# Reading the Surface of YigI with a Minibinder

The surface this binder covers on YigI, a bacterial medium/long-chain acyl-CoA thioesterase, is a stretch of β-strands and adjoining loops, where leucine and phenylalanine side chains lie among charged ones. An 86-residue minibinder meets it mainly through helices 3 and 4. Every structure and outcome here is computed, and none has been measured at the bench.

Target sequence: MPKSYLKAVLKPGQCANLLLKTLGGRVEFARDGLAEIRIPASPDLCQGGGLIGGGVLATAADEAMAHAVLSCLEPDVYTVTLDMNIRYLRAVRSSSGGEILARASLVKKGRSVMVAGADVLDDGERLVAIASATFLVTPKTS

Starting binder: MRLNLSPEELREILEALRAAGGDPERARRLERALRGVERARNSGEESAAARRFRAELFVLWRNIVRNGRRVRSARARALIRRAMAP

Structure prediction before any mutation:
């Protein structure tokens, strides 16, 4: 279902990825082992200290990497994150109309395990986090 | 997927990445990919050329941001976004 899912999630008003919908985010593109996620730098996503939550940044990175992986998968498989490492480099404040973006690429395509990396940026495209992750690819019927 | 940018817009991207301090070897690779897109528009191989251009664009862009730099022009950032998107 990667092709069916990717078509659905790329449509305006999508309901295929409720996590992204809840965050107000979207998949900008996912193809050829590359993907981009955008999430508003909304006050609603700030943690108690007034900064965009580190978990929001991690979600953007994980989603971007997952979509980069999905963009290279055959039909009738799905993927789950096995592990993720993220290093936070710069705090992000909320801003009116601004977005956080995560761009990801597939690094290694194994038979069952994929490796991807992501860069998370603020609205001015300053690097705010870097991430890597491994993903398990499984057939849906297994 | 074809690139939906003019040859002038593609060169604008390349020059913005050079001005932002992108690695010269990567910039030369991106320039070769740009010339490949220009050639392919007359031969019908635009999808493969576009894929190569996007791959080199991503690598050079990431080199810039990972070295603590960025493309400062909002227009150039918009062109890069258009080049990466469908």
């Amino acid at each position: 279902m990667p092709k069916s899912y990717l078509k659905a999630v790329l449509k305006p008003g999508q309901c295929a990825n409720l996590l992204l919908k809840t965050l107000g985010g979207r998949v900008e593109f996912a193809r050829d082992g590359l993907a981009e996620i955008r999430i508003p730098a909304s006050p609603d996503l700030c943690q108690g200290g007034g900064l965009i939550g580190g978990g929001v940044l991690a979600t953007a990175a994980d989603e971007a990497m997952a979509h980069a992986v999905l963009s290279c998968l055959e039909p009738d498989v799905y993927t789950v994150t096995l592990d993720m490492n993220i290093r936070y480099l710069r705090a992000v404040r909320s801003s009116s109309g601004g977005e956080i973006l995560a761009r990801a690429s597939l690094v290694k395509k194994g038979r069952s395990v994929m490796v991807a990396g992501a860069d998370v940026l603020d609205d001015g495209e300053r690097l705010v986090a870097i991430a890597s992750a491994t993903f398990l690819v499984t057939p849906k019927t297994s | 997927m074809r690139l939906n940018l003019s040859p002038e817009e593609l060169r604008e991207i390349l020059e913005a990445l050079r001005a932002a301090g992108g690695d010269p070897e990567r910039a030369r690779r991106l320039e070769r990919a740009l010339r490949g897109v220009e050639r392919a528009r007359n031969s019908g191989e635009e999808s493969a050329a576009a894929r190569r251009f996007r791959a080199e664009l991503f690598v050079l862009w990431r080199n810039i941001v990972r070295n603590g730099r960025r493309v400062r022009s909002a227009r150039a950032r918009a062109l890069i976004r258009r080049a990466m998107a469908p």

Each trial makes substitutions in the binder and is compared with the baseline, the best design so far.

## The two contact helices and their loops

Binder Arg81, on helix 4, forms a salt bridge with target Glu28 but sits near the like charges of Arg26 and Arg38. The binder's terminal Pro86 rests on target Arg31. With R81Q and P86K, is predicted binding up, down or flat?

About flat, so the baseline stays. Gln81 hydrogen-bonds to target Glu36, Arg38 and Arg103, and the Lys86 backbone bonds to target Arg31. New hydrogen bonds and less repulsion may offset the lost salt bridge.

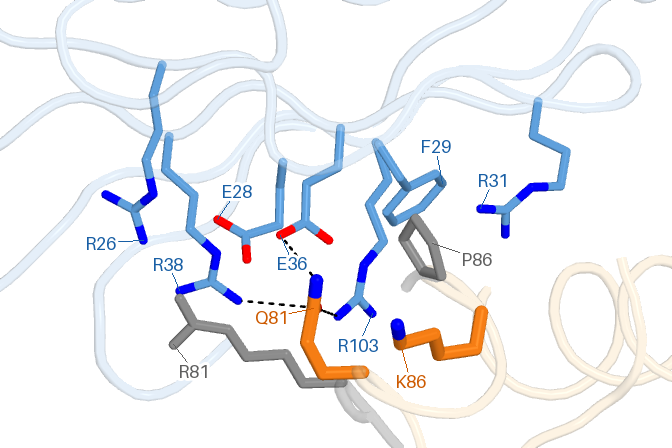
R81Q and P86K near target Glu28, Arg31 and Arg38, with old side chains gray, new ones orange and target residues blue. Dashes in these pictures mark polar contacts in a single prediction; the description keeps to bonds found in a majority of the models.

Binder Glu45, in a loop, and Ala55 and Asn67, on helix 3, have no lasting contact with the target. What is your call on E45D, A55M and N67S: keep, cut or indifferent?

Keep; predicted binding improves, and all three enter the baseline. Met55 reaches target Leu34, while the other two still make no steady contact. Added hydrophobic packing is a plausible reason, though the trial cannot apportion credit.

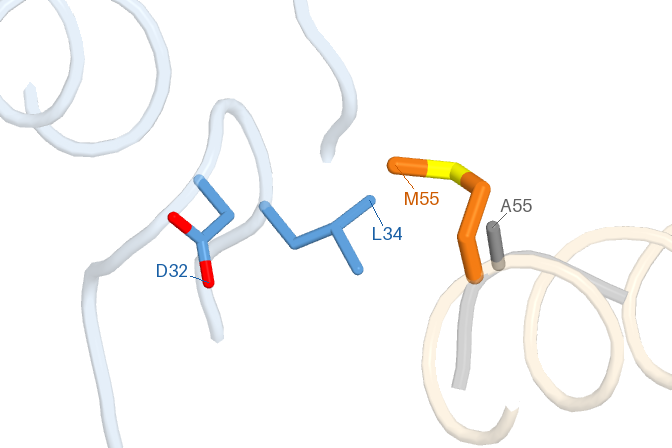
A55M beside target Asp32 and Leu34.

Binder Arg77, on helix 4, lies against target Glu125. Which way does the modelled affinity move with R77F?

Sharply downward. Phe77 still meets Glu125, but binder Trp61 loses its hydrogen bond to that glutamate and its packing against target Leu121. An uncharged ring probably suits this acidic spot less well than arginine does.

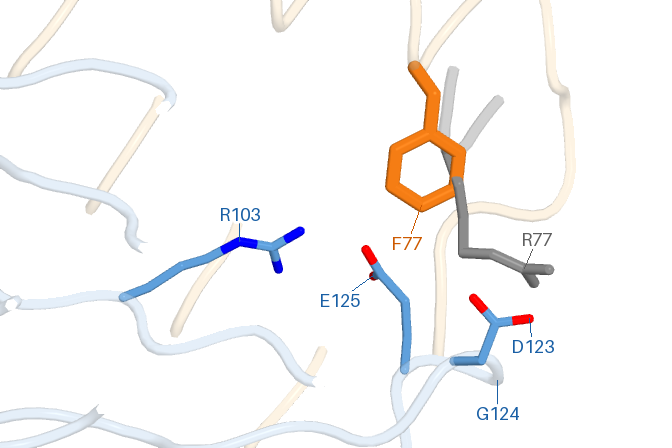
R77F with target Arg103, Asp123, Gly124 and Glu125.

On helix 3, binder Arg54 sits near the like charge of target Arg31, and binder Val65 touches target Leu121. Are R54W and V65I together favourable or unfavourable?

Unfavourable, by prediction. Trp54 spreads over target Phe29, Arg31, Asp32 and Leu34, and Ile65 adds target Leu127. However, binder Met84 leaves target Phe29, and binder Trp61 loses its hydrogen bond. The extra bulk may unsettle contacts elsewhere.

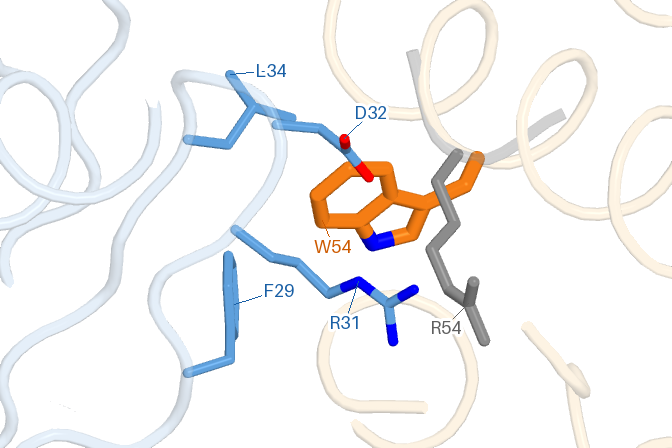
R54W with target Phe29, Arg31, Asp32 and Leu34.

Binder Met55 and Phe58, on helix 3, both lean on target Leu34, with Phe58 also covering target Ser105. Ile80, on helix 4, grazes target Arg103. Do M55F, F58I and I80Q send predicted binding up, down or nowhere?

Far down. Phe55 hardly reaches Leu34, Ile58 keeps Leu34 but trades Ser105 for Arg103, and Gln80 remains peripheral. A poorer fit around Leu34 is one possible cause, although no substitution is isolated.

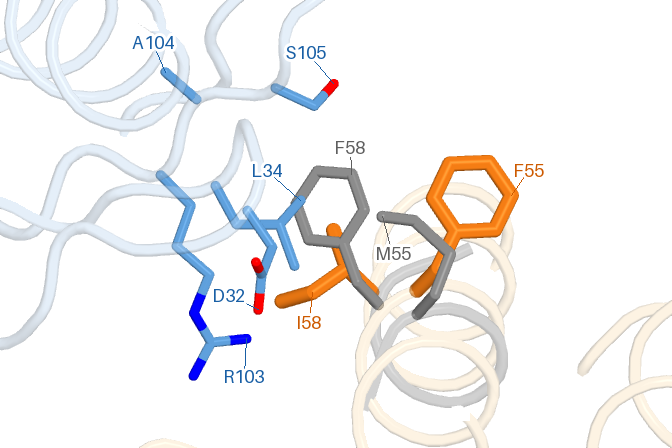
F58I and M55F near target Leu34, Arg103 and Ser105.

## The connecting loop, the tail and their neighbours

Binder Arg70, in the loop between helices 3 and 4, hydrogen-bonds to the backbone of target Gly124 and lies along Glu125 and the like-charged Arg126. Would you keep R70S, cut it or be indifferent?

Cut; predicted binding worsens. Ser70 only brushes Gly124 and Glu125, and binder Trp61 loses its bond to Glu125. Arginine's reach and hydrogen bonding apparently outweigh any repulsion from Arg126.

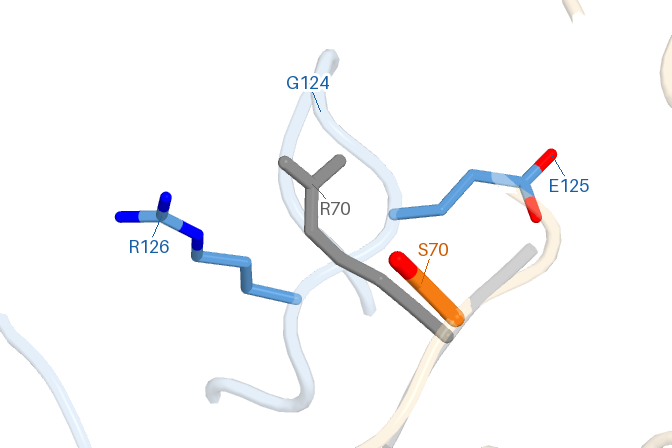
R70S beside target Gly124, Glu125 and Arg126.

Take binder Arg70 again, bonded to target Gly124, along with binder Arg81, paired with target Glu28. In which direction do R70E and R81Y move the expected affinity?

Steeply downward. The variant cannot be placed reliably on the target, so contacts offer no explanation. Glutamate might seem a good partner for target Arg126, but it could also repel Glu125, and it cannot donate arginine's hydrogen bond.

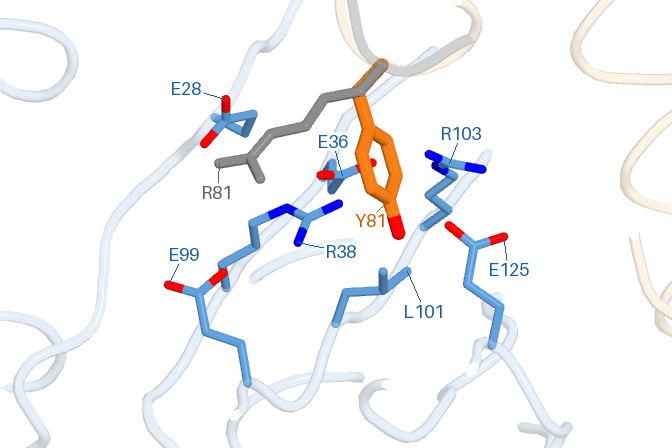
R81Y, laid onto the earlier design's pose, near target Glu28, Glu36, Arg38 and Arg103.

Binder Pro86 ends the chain against target Arg31. Is P86K on its own favourable or unfavourable?

Neither; it is predicted to be about neutral and is not carried forward. Lys86 scarcely meets Arg31, while the backbone of binder Ala85 gains a hydrogen bond to it. The chain's tip seems tolerant, in keeping with the first trial.

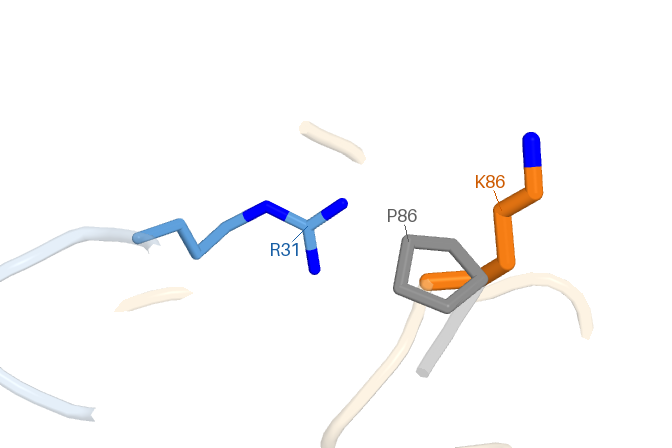
P86K beside target Arg31.

Binder Met84, on helix 4, rests against target Phe29. Up, down or flat: what does M84I do to computed binding?

Down, by a large margin. Ile84 retains Phe29 and makes a backbone hydrogen bond to target Arg31, yet the binder loses the Trp61 bond and Arg70 packing at target Glu125. Local contacts do not explain the drop; perhaps branched isoleucine seats the helix differently from flexible methionine.

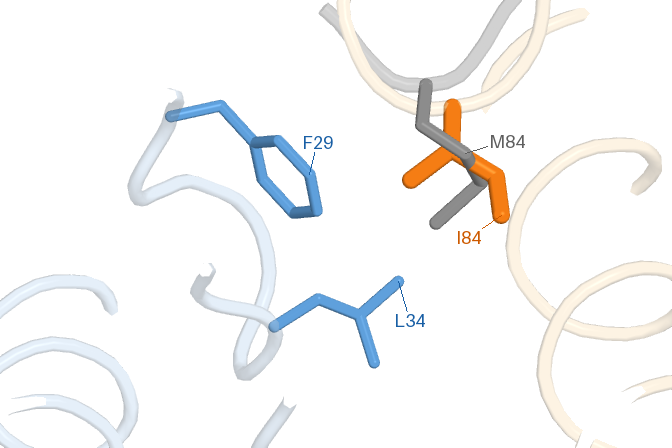
M84I with target Phe29 and Leu34.

On helix 3, binder Phe58 covers target Leu34 and Ser105, while binder Arg66 forms a salt bridge with target Asp119. Keep, cut or indifferent for F58I with R66S?

Cut; predicted binding is far worse, and no dependable bound arrangement emerges. Removing both a broad ring and a charge pair could be responsible, but their shares are unknown.

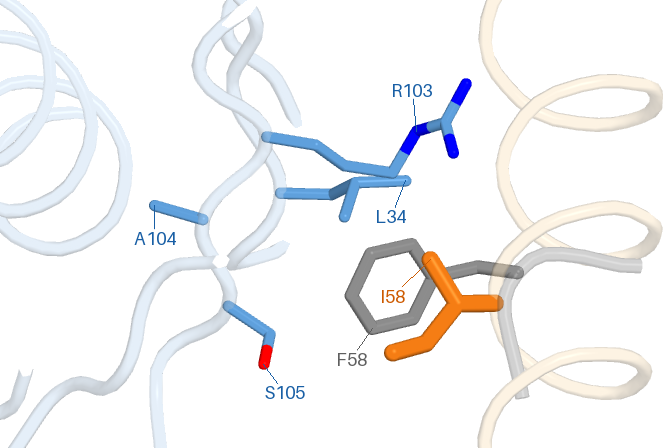
F58I with target Leu34, Arg103, Ala104 and Ser105.

Return to binder Arg70, on the target's Gly124 loop, and binder Arg81, against target Glu28 and Arg38. Where does the modelled affinity go with R70K and R81P?

Downward. Lys70 touches target Glu125 without bonding to Gly124, and Pro81 touches Glu28 without a salt bridge. Positive charge alone may be insufficient at position 70, though proline could also disturb helix 4.

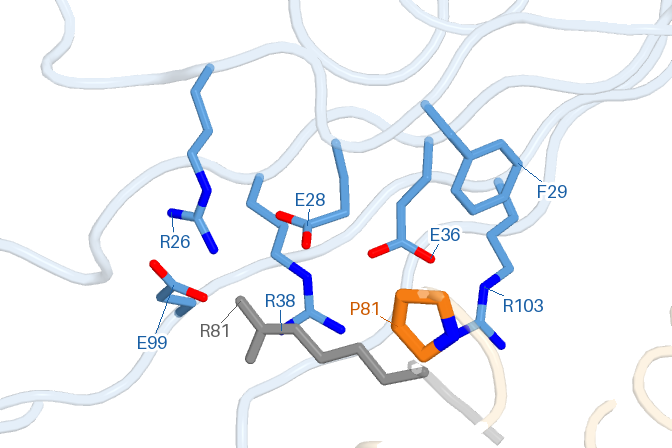
R81P near target Glu28, Glu36 and Arg38.

## Helix 3 and the scaffold around it

Binder Asn42, on helix 2, makes no sustained contact with the target. Would you judge N42R favourable or unfavourable?

Favourable in the prediction, and it joins the baseline. Arg42 has no steady target contact either, but binder Arg54 gains a hydrogen bond to the backbone of target Arg31, and binder Phe58 gains packing against target Arg103. The effect appears indirect, and the contacts do not reveal its route.

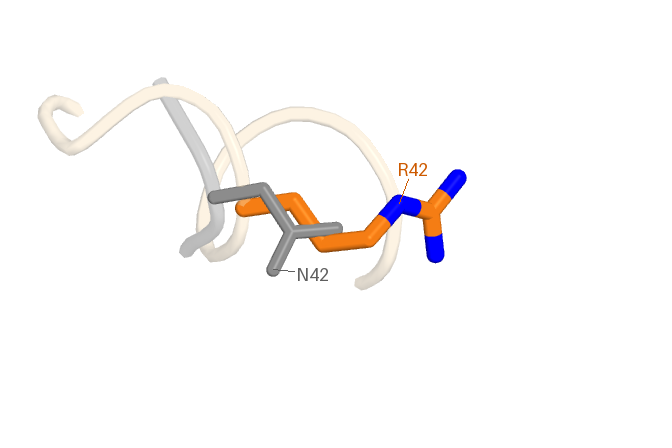
N42R, with no target residue close enough to draw.

Binder Arg54 now bonds to target Arg31 and touches Leu34, while binder Arg70 and Arg81 still hold target Gly124 and Glu28, respectively. Is expected binding up, down or flat with R54Y, R70T and R81S?

Far down. Tyr54 hydrogen-bonds to target Asp32, Ser81 bonds to target Arg38 and Arg103, and Thr70 retains only target Glu125. These contacts apparently cannot replace the arginines' bonds to the target backbone and the Glu28 salt bridge.

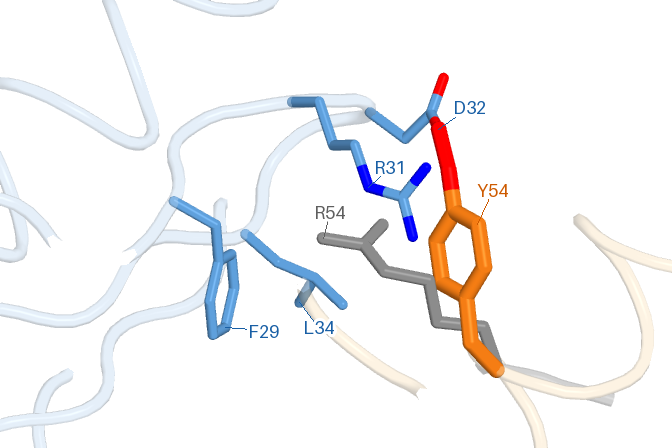
R54Y with target Phe29, Arg31, Asp32 and Leu34.

Binder Ile13, on helix 1, has no regular partner on the target. What is the call on I13V: keep, cut or indifferent?

Cut; computed binding worsens. Val13 has no such partner either, so the interface contacts leave this unexplained. Losing a methylene group might loosen the binder's own packing.

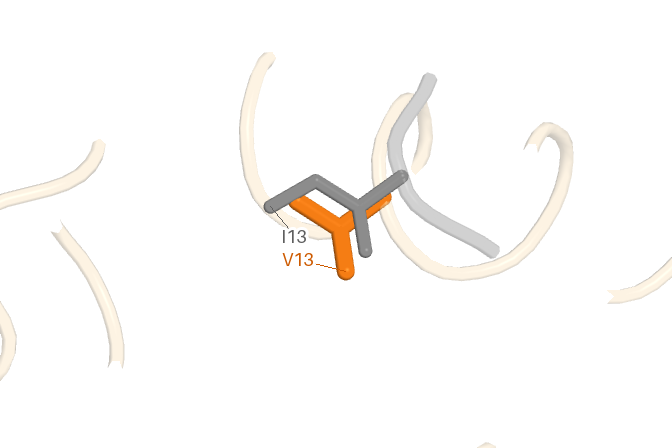
I13V, with no target residue in drawing range.

Binder Phe58 sits on target Leu34, Arg103 and Ser105, and binder Val65 on target Leu121. Which direction does the predicted affinity take with F58W and V65I?

Strongly downward. Trp58 adds target Phe29 and Ala104, and Ile65 shifts to target Leu127. Meanwhile binder Met55 loses Leu34, and binder Arg81 loses its salt bridge. Crowding is plausible, but V65I accompanies both this tryptophan and the earlier one, so neither ring can be blamed alone.

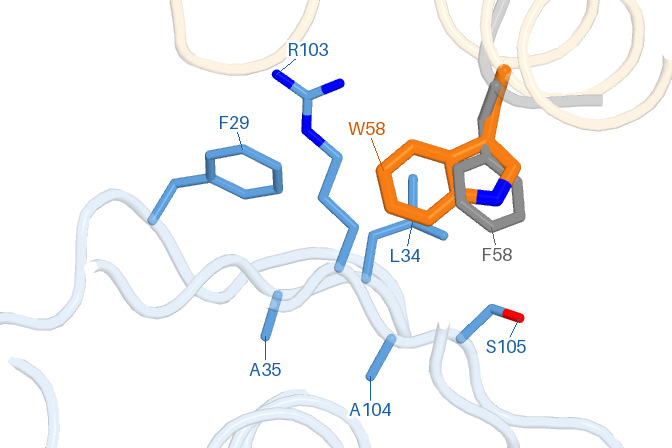
F58W near target Phe29, Leu34, Arg103 and Ser105.

On helix 3, binder Arg51 forms a salt bridge with target Asp32, and binder Arg54 bonds to the backbone of target Arg31. In the tail, Ala85 touches target Phe29. Are R51A, R54H and A85L favourable or unfavourable?

Very unfavourable, as modelled. Ala51 only skims Asp32, His54 hydrogen-bonds to Arg31 and touches Phe29 and Leu34 on the target, and Leu85 lies against target Glu28. The missing salt bridge may contribute, though the other changes could too.

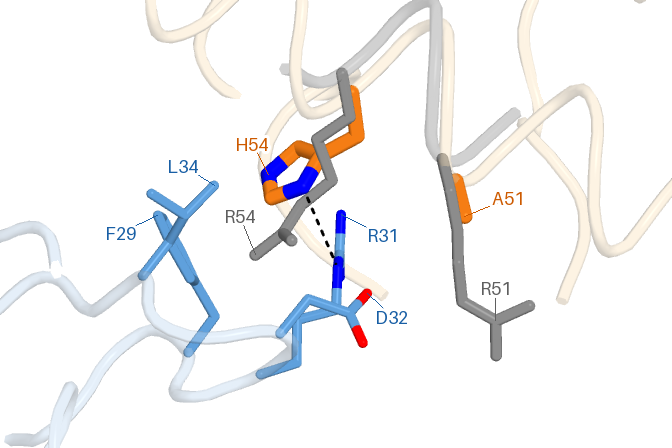
R54H and R51A with target Phe29, Arg31, Asp32 and Leu34.

Binder Leu57 and Ile64 belong to helix 3 but make no persistent target contact. With L57A and I64V, is predicted binding up, down or flat?

Up, and both enter the baseline. Neither smaller side chain engages the target, but binder Arg81 gains packing against target Glu28 and is no longer near target Arg26. The helices may settle differently, although the contacts do not establish a cause.

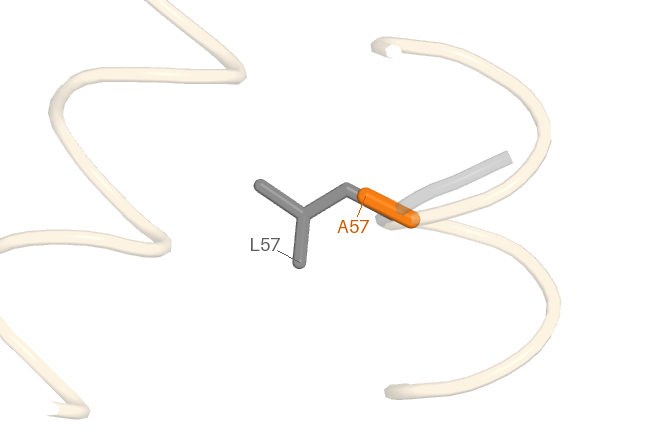
L57A, with no target residue near enough to show.

## The whole interface

This baseline is the best design overall. It carries N42R, E45D, A55M, L57A, I64V and N67S, has a confidently modelled interface, and is predicted to bind far better than the start.

Final binder: MRLNLSPEELREILEALRAAGGDPERARRLERALRGVERARRSGDESAAARRFRMEAFVLWRNVVRSGRRVRSARARALIRRAMAP

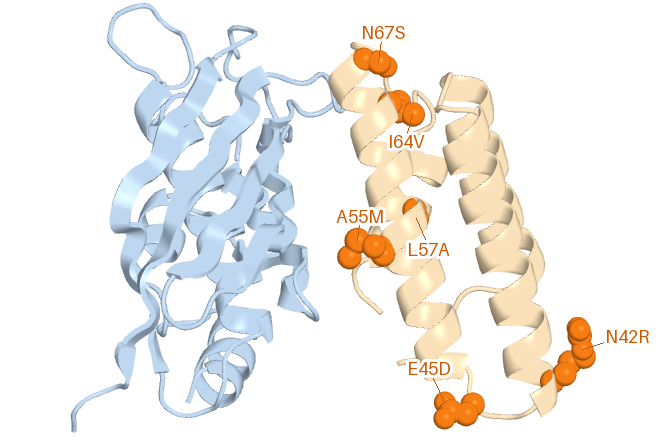
The final complex, with the target pale blue, the binder pale orange and side chains that differ from the start as orange spheres.

What, then, does YigI want from a binder? Over the strands, the predictions favour hydrophobic side chains of fitting shape: binder Met55 and Phe58 on target Leu34, binder Trp61 and Val65 on target Leu121, and a flexible Met84 on target Phe29. Trp61 is never substituted, but its hydrogen bond to target Glu125 disappears in many poorer variants, which suggests it is worth preserving.

Around that centre, they favour long, positive hydrogen-bond donors. Single substitutions support binder Arg70 and Arg77 at the target's Gly124 and Glu125. The evidence is less direct for binder Arg51 at target Asp32, Arg54 at the target's Arg31 backbone and Arg66 at target Asp119, since these change only in company. Binder position 86 tolerates lysine, and position 81 tolerates glutamine alongside it.

The predictions argue against shortening Arg70, placing phenylalanine at 77 or isoleucine at 84, and adding bulk to helix 3 merely to touch more surface. They also favour attention to the scaffold: of the substitutions carried forward, only A55M steadily touches the target, yet even a small trim away from the interface, as at Ile13, can cost predicted binding.